Student: The target is an RNA-binding S4 domain-containing protein from the FCB group, possibly just one domain of it.

Target sequence: MRLDIFLKNTGLIKQRSEAKRACDAGRVQIGGQQAKASHAVVVGEQIHIATPSRLLDIEVLGIPERPPSRRDRRRFYRILREEYLDPYEDLSF

Starting minibinder, 92 residues: NKELIKFVEDFYKENKEILSDYQIVTIDAILRLLFKVSEKETIKEKYELIRERHRQYSKEQSVGSENNPEIRKNAEMFDEFMDRLAELIEQQ

Co-folded model of the target and the binder:
């Protein structure tokens, strides 16, 4: 399964086009290297994902052959590390 | 700031199931501003900084969005909220 489809189907990134842009921009990494949107996802791979609100490291536990229900999404990956980002942290209040 | 805080909290409660992760982070930043600052011109200044940063992110995320009407409707709903809050701050 393509990485961009995997990210969309698991809900890690909401839209496939957004997942493709994230891969193309280097915000999705495997083994410390920019991952291509077309990369064939393999069970056991660790994927680093950077969004404006989060840094995620996940391990692939399974490959969904079709979009799973919202409840079932977590069955396909395990969160190894999650850091929340505050894009407004430098605005002193 | 009780009325401003209630407006933001009510918006969150009504829309929390459809808000994006970034929209939630933006709402959190707004609430932190409103809880910590009481001076109107400082609220207005800091809120405009939040609006600009949110606008920049929205612009970056719209590239290649495929004209998805649900994403556009969600973005427009949030922009209306941000604009309405700006009006309420000005009316203080």
């Amino acid at each position: 399964m393509r990485l961009d489809i995997f990210l969309k189907n698991t809900g890690l990134i909401k839209q496939r086009s957004e997942a493709k842009r994230a891969c193309d921009a280097g915000r999705v990494q495997i083994g410390g290297q920019q991952a291509k949107a077309s990369h064939a996802v393999v069970v056991g791979e660790q994927i680093h994902i950077a969004t404006p609100s989060r840094l995620l490291d996940i391990e692939v536990l399974g490959i969904p052959e079709r979009p799973p229900s919202r409840r079932d999404r977590r069955r396909f990956y395990r969160i190894l590390r999650e850091e929340y980002l505050d894009p407004y942290e430098d605005l002193s209040f | 700031n009780k009325e401003l805080i209630k407006f933001v909290e009510d918006f969150y409660k009504e829309n929390k199931e459809i808000l994006s992760d970034y929209q939630i982070v933006t709402i959190d930043a707004i609430l932190r501003l409103l809880f910590k600052v009481s001076e109107k011109e400082t609220i207005k200044e800091k809120y405009e900084l939040i609006r600009e940063r949110h606008r920049q992110y929205s612009k970056e995320q719209s590239v290649g969005s495929e004209n998805n009407p649900e994403i556009r409707k969600n973005a427009e709903m949030f922009d209306e909220f941000m604009d309405r809050l700006a009006e309420l701050i000005e009316q203080q």

Where is the site?

Tutor: It spans the target's loop and helix from K14 to R27, the segment from T51 to R54, and the tail from D86 to F93. All structures and changes in binding here are predictions, not measurements.

Student: Each trial modifies the best design so far, the parent. What do R32→M, L49→E and R53→G do to the start?

Tutor: Predicted binding is weaker, so the start remains the parent. These substitutions lie in binder helices 2 and 3, but neither design is placed reliably on the target, so contacts cannot explain the result.

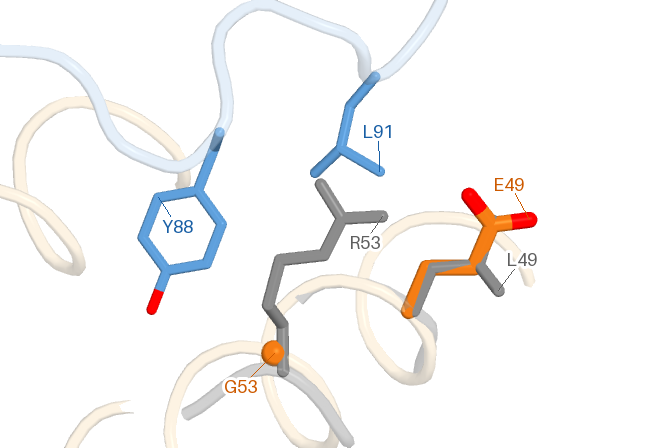
R53→G and L49→E near target Y88 and L91, with the old binder overlaid on the new pose, old side chains gray, new ones orange and target residues blue. Each close-up shows one of several predicted models, with close polar atoms joined by dashes; a bond that most other predictions lack is treated as absent in the text.

Student: What about S20→Y?

Tutor: It strengthens predicted binding and is carried forward. The binder now has a defined pose, with Y20, in a loop, resting against target Q15, E18 and R21. The ring probably offers those long side chains a surface that serine cannot.

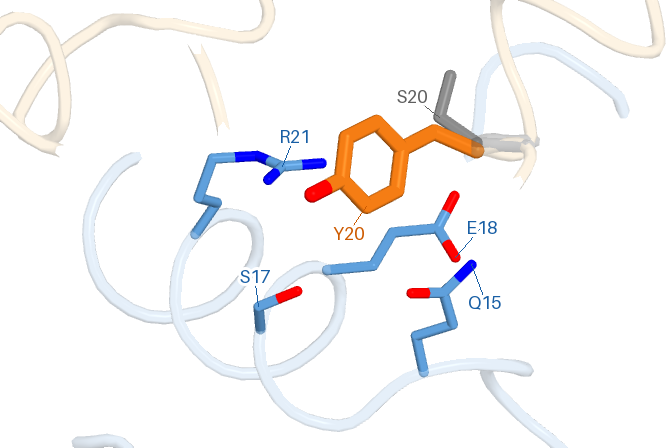
S20→Y near target Q15, E18 and R21, with the old binder overlaid on the new pose.

Student: And D21→Q, T26→A and I50→Y?

Tutor: Predicted binding is much weaker. In the parent, D21 on helix 2 hydrogen-bonds to target S53, T26 hydrogen-bonds to target Y88, and I50 on helix 3 lies against target Y88 and F93. The variant has no dependable pose, and any of the three could be responsible.

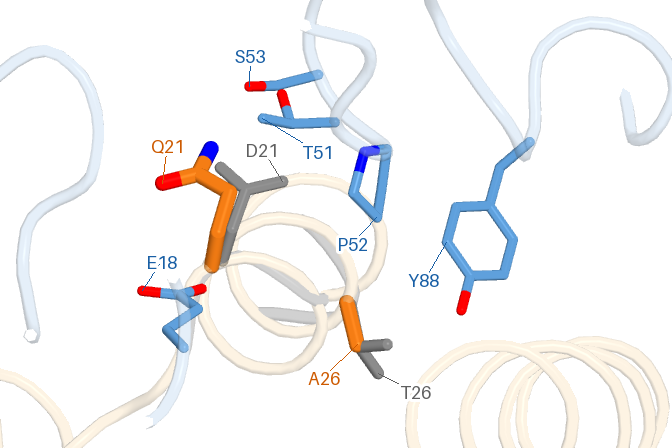
D21→Q and T26→A near target S53 and Y88, with the variant overlaid on the parent's pose.

Student: Suppose D21→Q comes with K16→R instead?

Tutor: That gives weaker predicted binding. Binder position 16 keeps its backbone hydrogen bond to target K14. Q21 still bonds to the side chain of target S53 but loses aspartate's bond to its backbone. That may matter, although nearby contacts also shift from target Q15 toward K14.

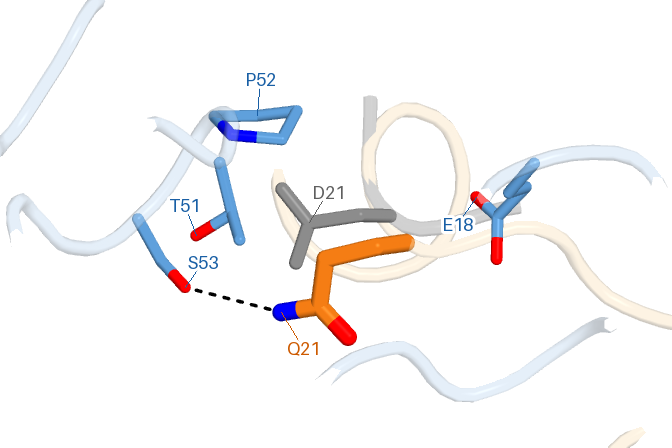
D21→Q beside target E18, T51, P52 and S53.

Student: How do Y20→L and R53→L fare?

Tutor: Binding is predicted to weaken, and the pose becomes uncertain. Besides losing the ring at 20, the binder loses a helix 3 arginine that forms a salt bridge with target D90, bonds to the backbone of P87 and leans on Y88. A leucine side chain can make neither polar contact.

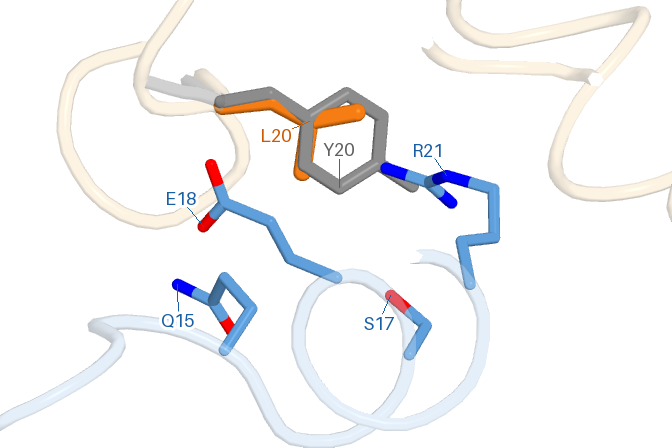
Y20→L beside target Q15, S17, E18 and R21.

Student: What of L19→Q, K46→I and E60→K?

Tutor: Modelled binding is weaker, with no reliable placement. The parent's L19 bonds through its backbone to target Q15, and its E60 only grazes target R27. Its K46 contacts target F93 and bonds to the backbone of L91. Isoleucine lacks lysine's amino group, a possible cost that this trial cannot isolate.

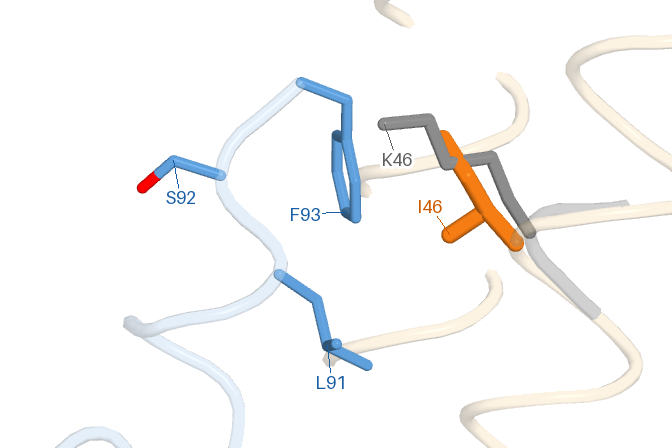
K46→I beside target L91, S92 and F93.

Student: And V25→L with Q61→P?

Tutor: The pair weakens predicted binding. Leucine adds target P52 to valine's contacts, but binder D21 loses both bonds to target S53, perhaps through crowding. In helix 3, proline gives up Q61's hydrogen bonds to target R21 and R27.

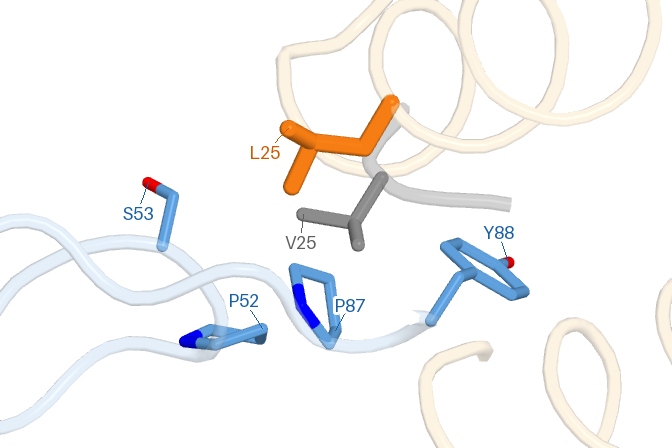
V25→L beside target P52, S53, P87 and Y88.

Student: What does D21→I do alone?

Tutor: Predicted binding becomes far weaker, and no pose can be trusted. Isoleucine cannot replace aspartate's hydrogen bonds to target S53, which suggests that this spot needs an acceptor.

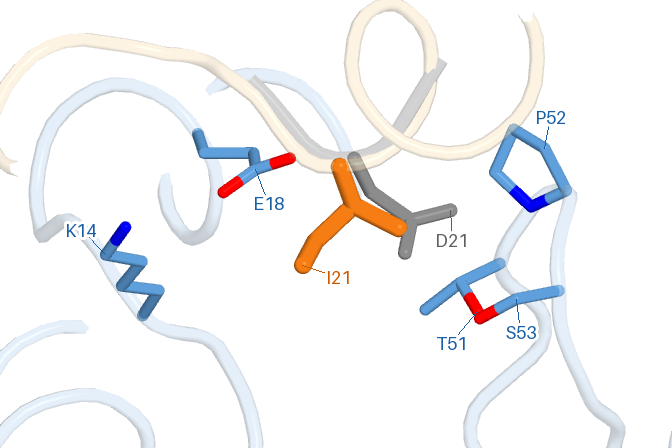
D21→I near target T51, P52 and S53, with the variant overlaid on the parent's pose.

Student: And R32→Y?

Tutor: Expect weaker binding. This helix 2 position trades a salt bridge with target D86 for contact with target F93, while binder K36 loses touch with F93 and binder K46 loses its bond to target L91. The new packing apparently does not repay those losses.

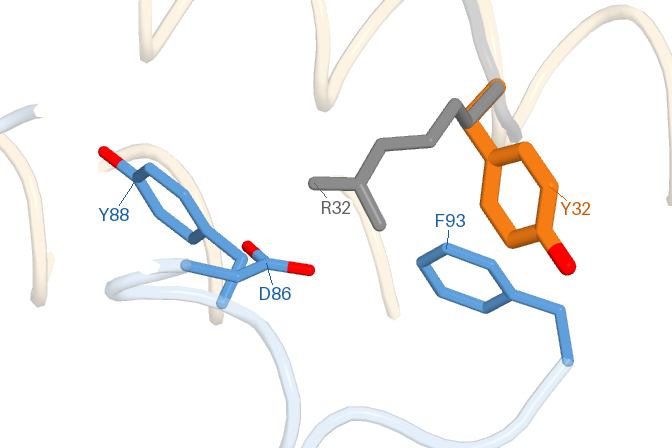
R32→Y beside target D86, Y88 and F93.

Student: How about E17→S, D21→T and V25→W?

Tutor: Computed binding is weaker, and the placement is unclear. Binder E17 reaches target Q15 through its backbone, so the other substitutions are likelier causes. Threonine may not reproduce aspartate's bonds, and tryptophan may be too large for valine's place against target S53 and P87.

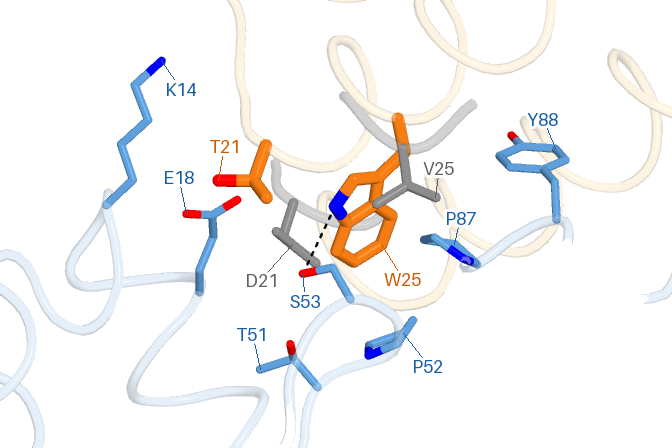
V25→W and D21→T beside target P52, S53, P87 and Y88.

Student: What happens with I18→E, D21→E and Y22→E?

Tutor: Predicted binding is much stronger, and this becomes the parent. Binder E21 keeps aspartate's contacts and adds a hydrogen bond to target T51, plausibly through its longer reach. Binder E22 rests on target P52 as tyrosine does, and gains a salt bridge with target R21 despite the like charge of target E18 nearby. Binder position 18 goes from a backbone bond with target Q15 to a faint contact. Positions 21 and 22 look most relevant, but neither substitution is tested alone.

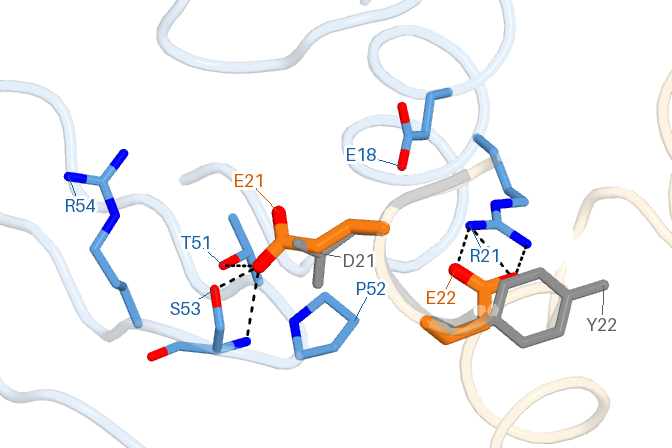
D21→E and Y22→E beside target E18, R21, T51, P52 and S53.

Student: And E18→D, E22→R and A29→G on that parent?

Tutor: They make predicted binding far weaker. Binder R22 hydrogen-bonds to target Y88, but the salt bridge is gone and a positive charge now lies near target R21. Glycine loosens alanine's packing against target Y88 and may destabilize helix 2. Binder position 18 stays peripheral.

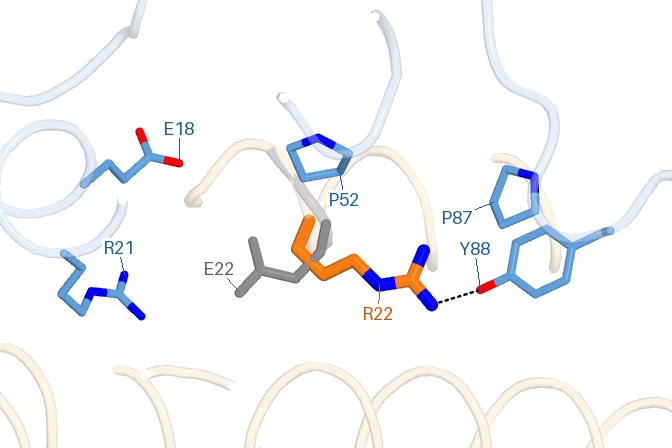
E22→R beside target E18, R21, P52 and Y88.

Student: What about E18→H alone?

Tutor: Predicted binding is essentially unchanged, so the parent stays. Both residues merely brush target Q15 from helix 1, which may be why the choice matters little.

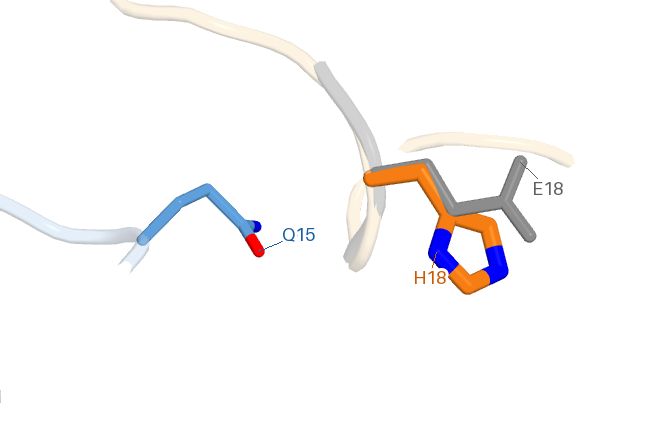
E18→H beside target Q15.

Student: How do E21→L, V25→M and G64→D turn out?

Tutor: Binding is predicted to be much weaker. Binder L21 keeps the backbone bond to target E18 but loses all the bonds to target T51 and S53, again suggesting a need for an acceptor. Methionine trades valine's contact with target Y88 for S53, and binder loop position 64 loses a marginal contact with target D24.

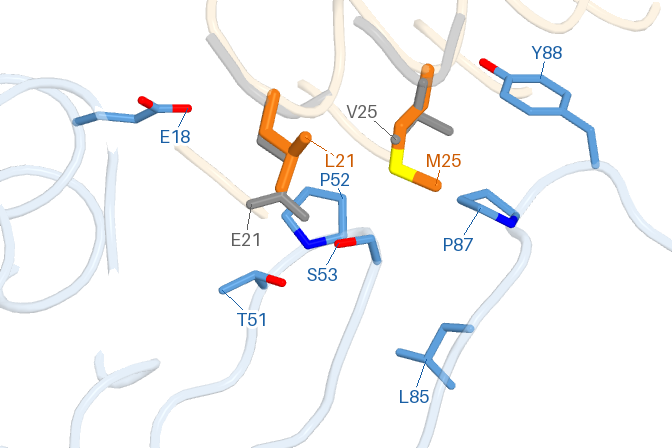
E21→L and V25→M beside target T51, S53, P87 and Y88.

Student: And E22→W with E70→V?

Tutor: Modelled binding weakens sharply. Tryptophan lies against target R21 and P52 but cannot form glutamate's salt bridge. In helix 4, valine loses E70's hydrogen bond to target S17, and binder Q61 also loses contacts with target R27 and P52. Either substitution could contribute.

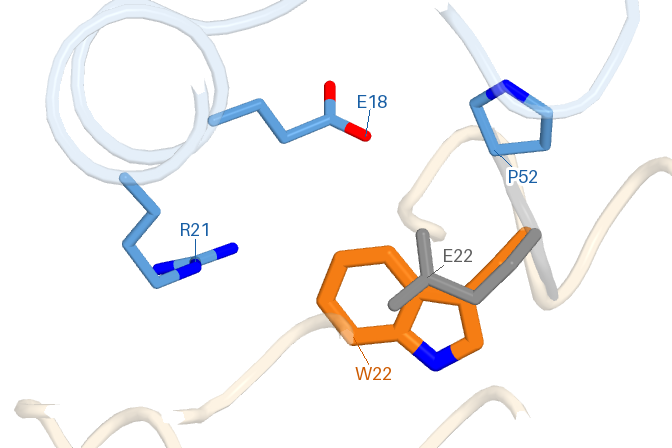
E22→W beside target E18, R21 and P52.

Student: What does L19→P do?

Tutor: It leaves predicted binding far weaker, without a credible pose. Leucine only skims target K14 and Q15, so its contacts do not explain this. Proline restricts the backbone and lacks an amide hydrogen, so it may distort the loop that presents binder Y20.

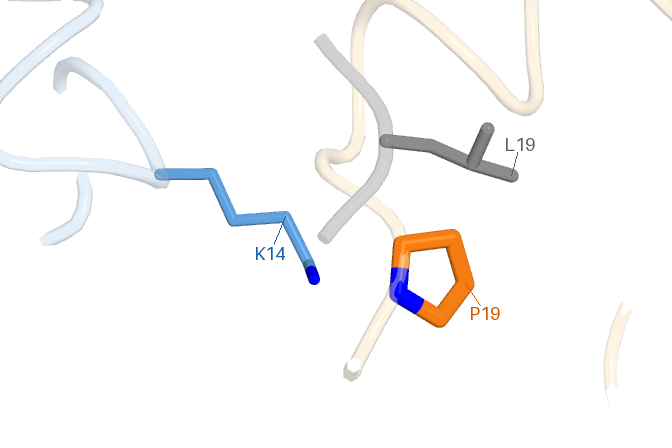
L19→P near target K14, with the variant overlaid on the parent's pose.

Student: What about K36→I, R53→V and H54→R?

Tutor: Much weaker binding is predicted. Binder position 36 still meets target F93, and position 54 loses only a light touch on target Y88. Binder V53 still contacts Y88 but lacks arginine's links to target D90 and the P87 backbone, probably the main cost. Binder I50 also loses its packing against the tail.

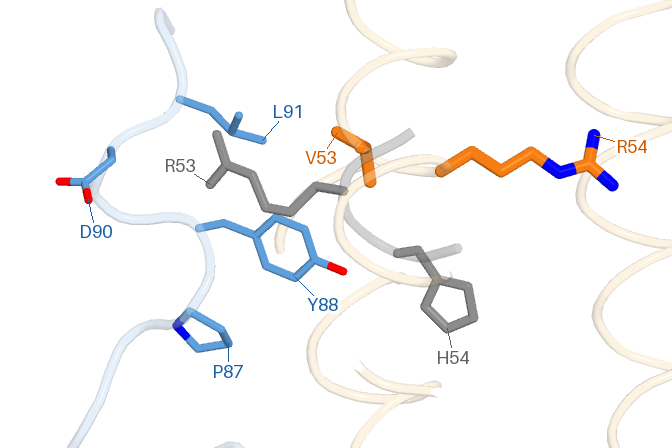
R53→V and H54→R beside target P87, Y88, D90 and L91.

Student: And Y57→L with I71→Y?

Tutor: Predicted binding is stronger, and both are kept. In helix 3, leucine contacts target P87 where tyrosine meets target P52. In helix 4, Y71 retains isoleucine's contact with target R21, and adds packing against target S17 and a hydrogen bond to its backbone. Binder S62 loses its bond to target R21, and the gain cannot be assigned to either substitution alone.

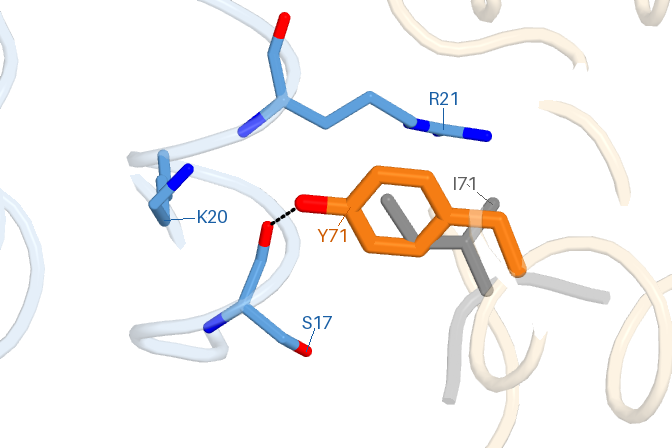
I71→Y beside target S17, K20 and R21.

Student: Which design is best overall?

Tutor: That one, with far stronger predicted binding than the start and a confidently modelled interface. It carries I18→E, S20→Y, D21→E, Y22→E, Y57→L and I71→Y.

Its sequence: NKELIKFVEDFYKENKEELYEEQIVTIDAILRLLFKVSEKETIKEKYELIRERHRQLSKEQSVGSENNPEYRKNAEMFDEFMDRLAELIEQQ

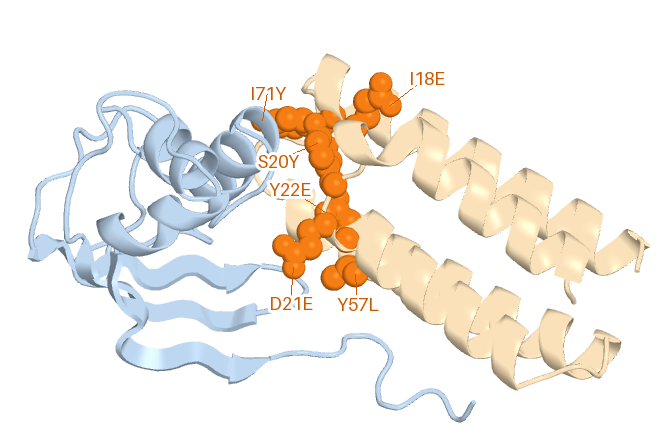
The final complex, with the target pale blue, the binder pale orange and side chains that differ from the start as orange spheres.

Student: So what does this target want from a binder?

Tutor: The predictions favor tyrosine at binder position 20 against target Q15, E18 and R21, a carboxylate at 21 for target T51 and S53, and another at 22 for target R21. Along the tail, they favor binder arginines at 32 and 53 for target D86 and D90, while binder V25, T26, A29 and I50 surround target Y88. Binder L57 and Y71 are favored as a pair.

They disfavor proline at 19, a hydrophobic residue at 21 and tyrosine at 32. With less certainty, because the substitutions come in groups, they also argue against extra bulk at 25 and against losing the acid at 22 or the arginine at 53.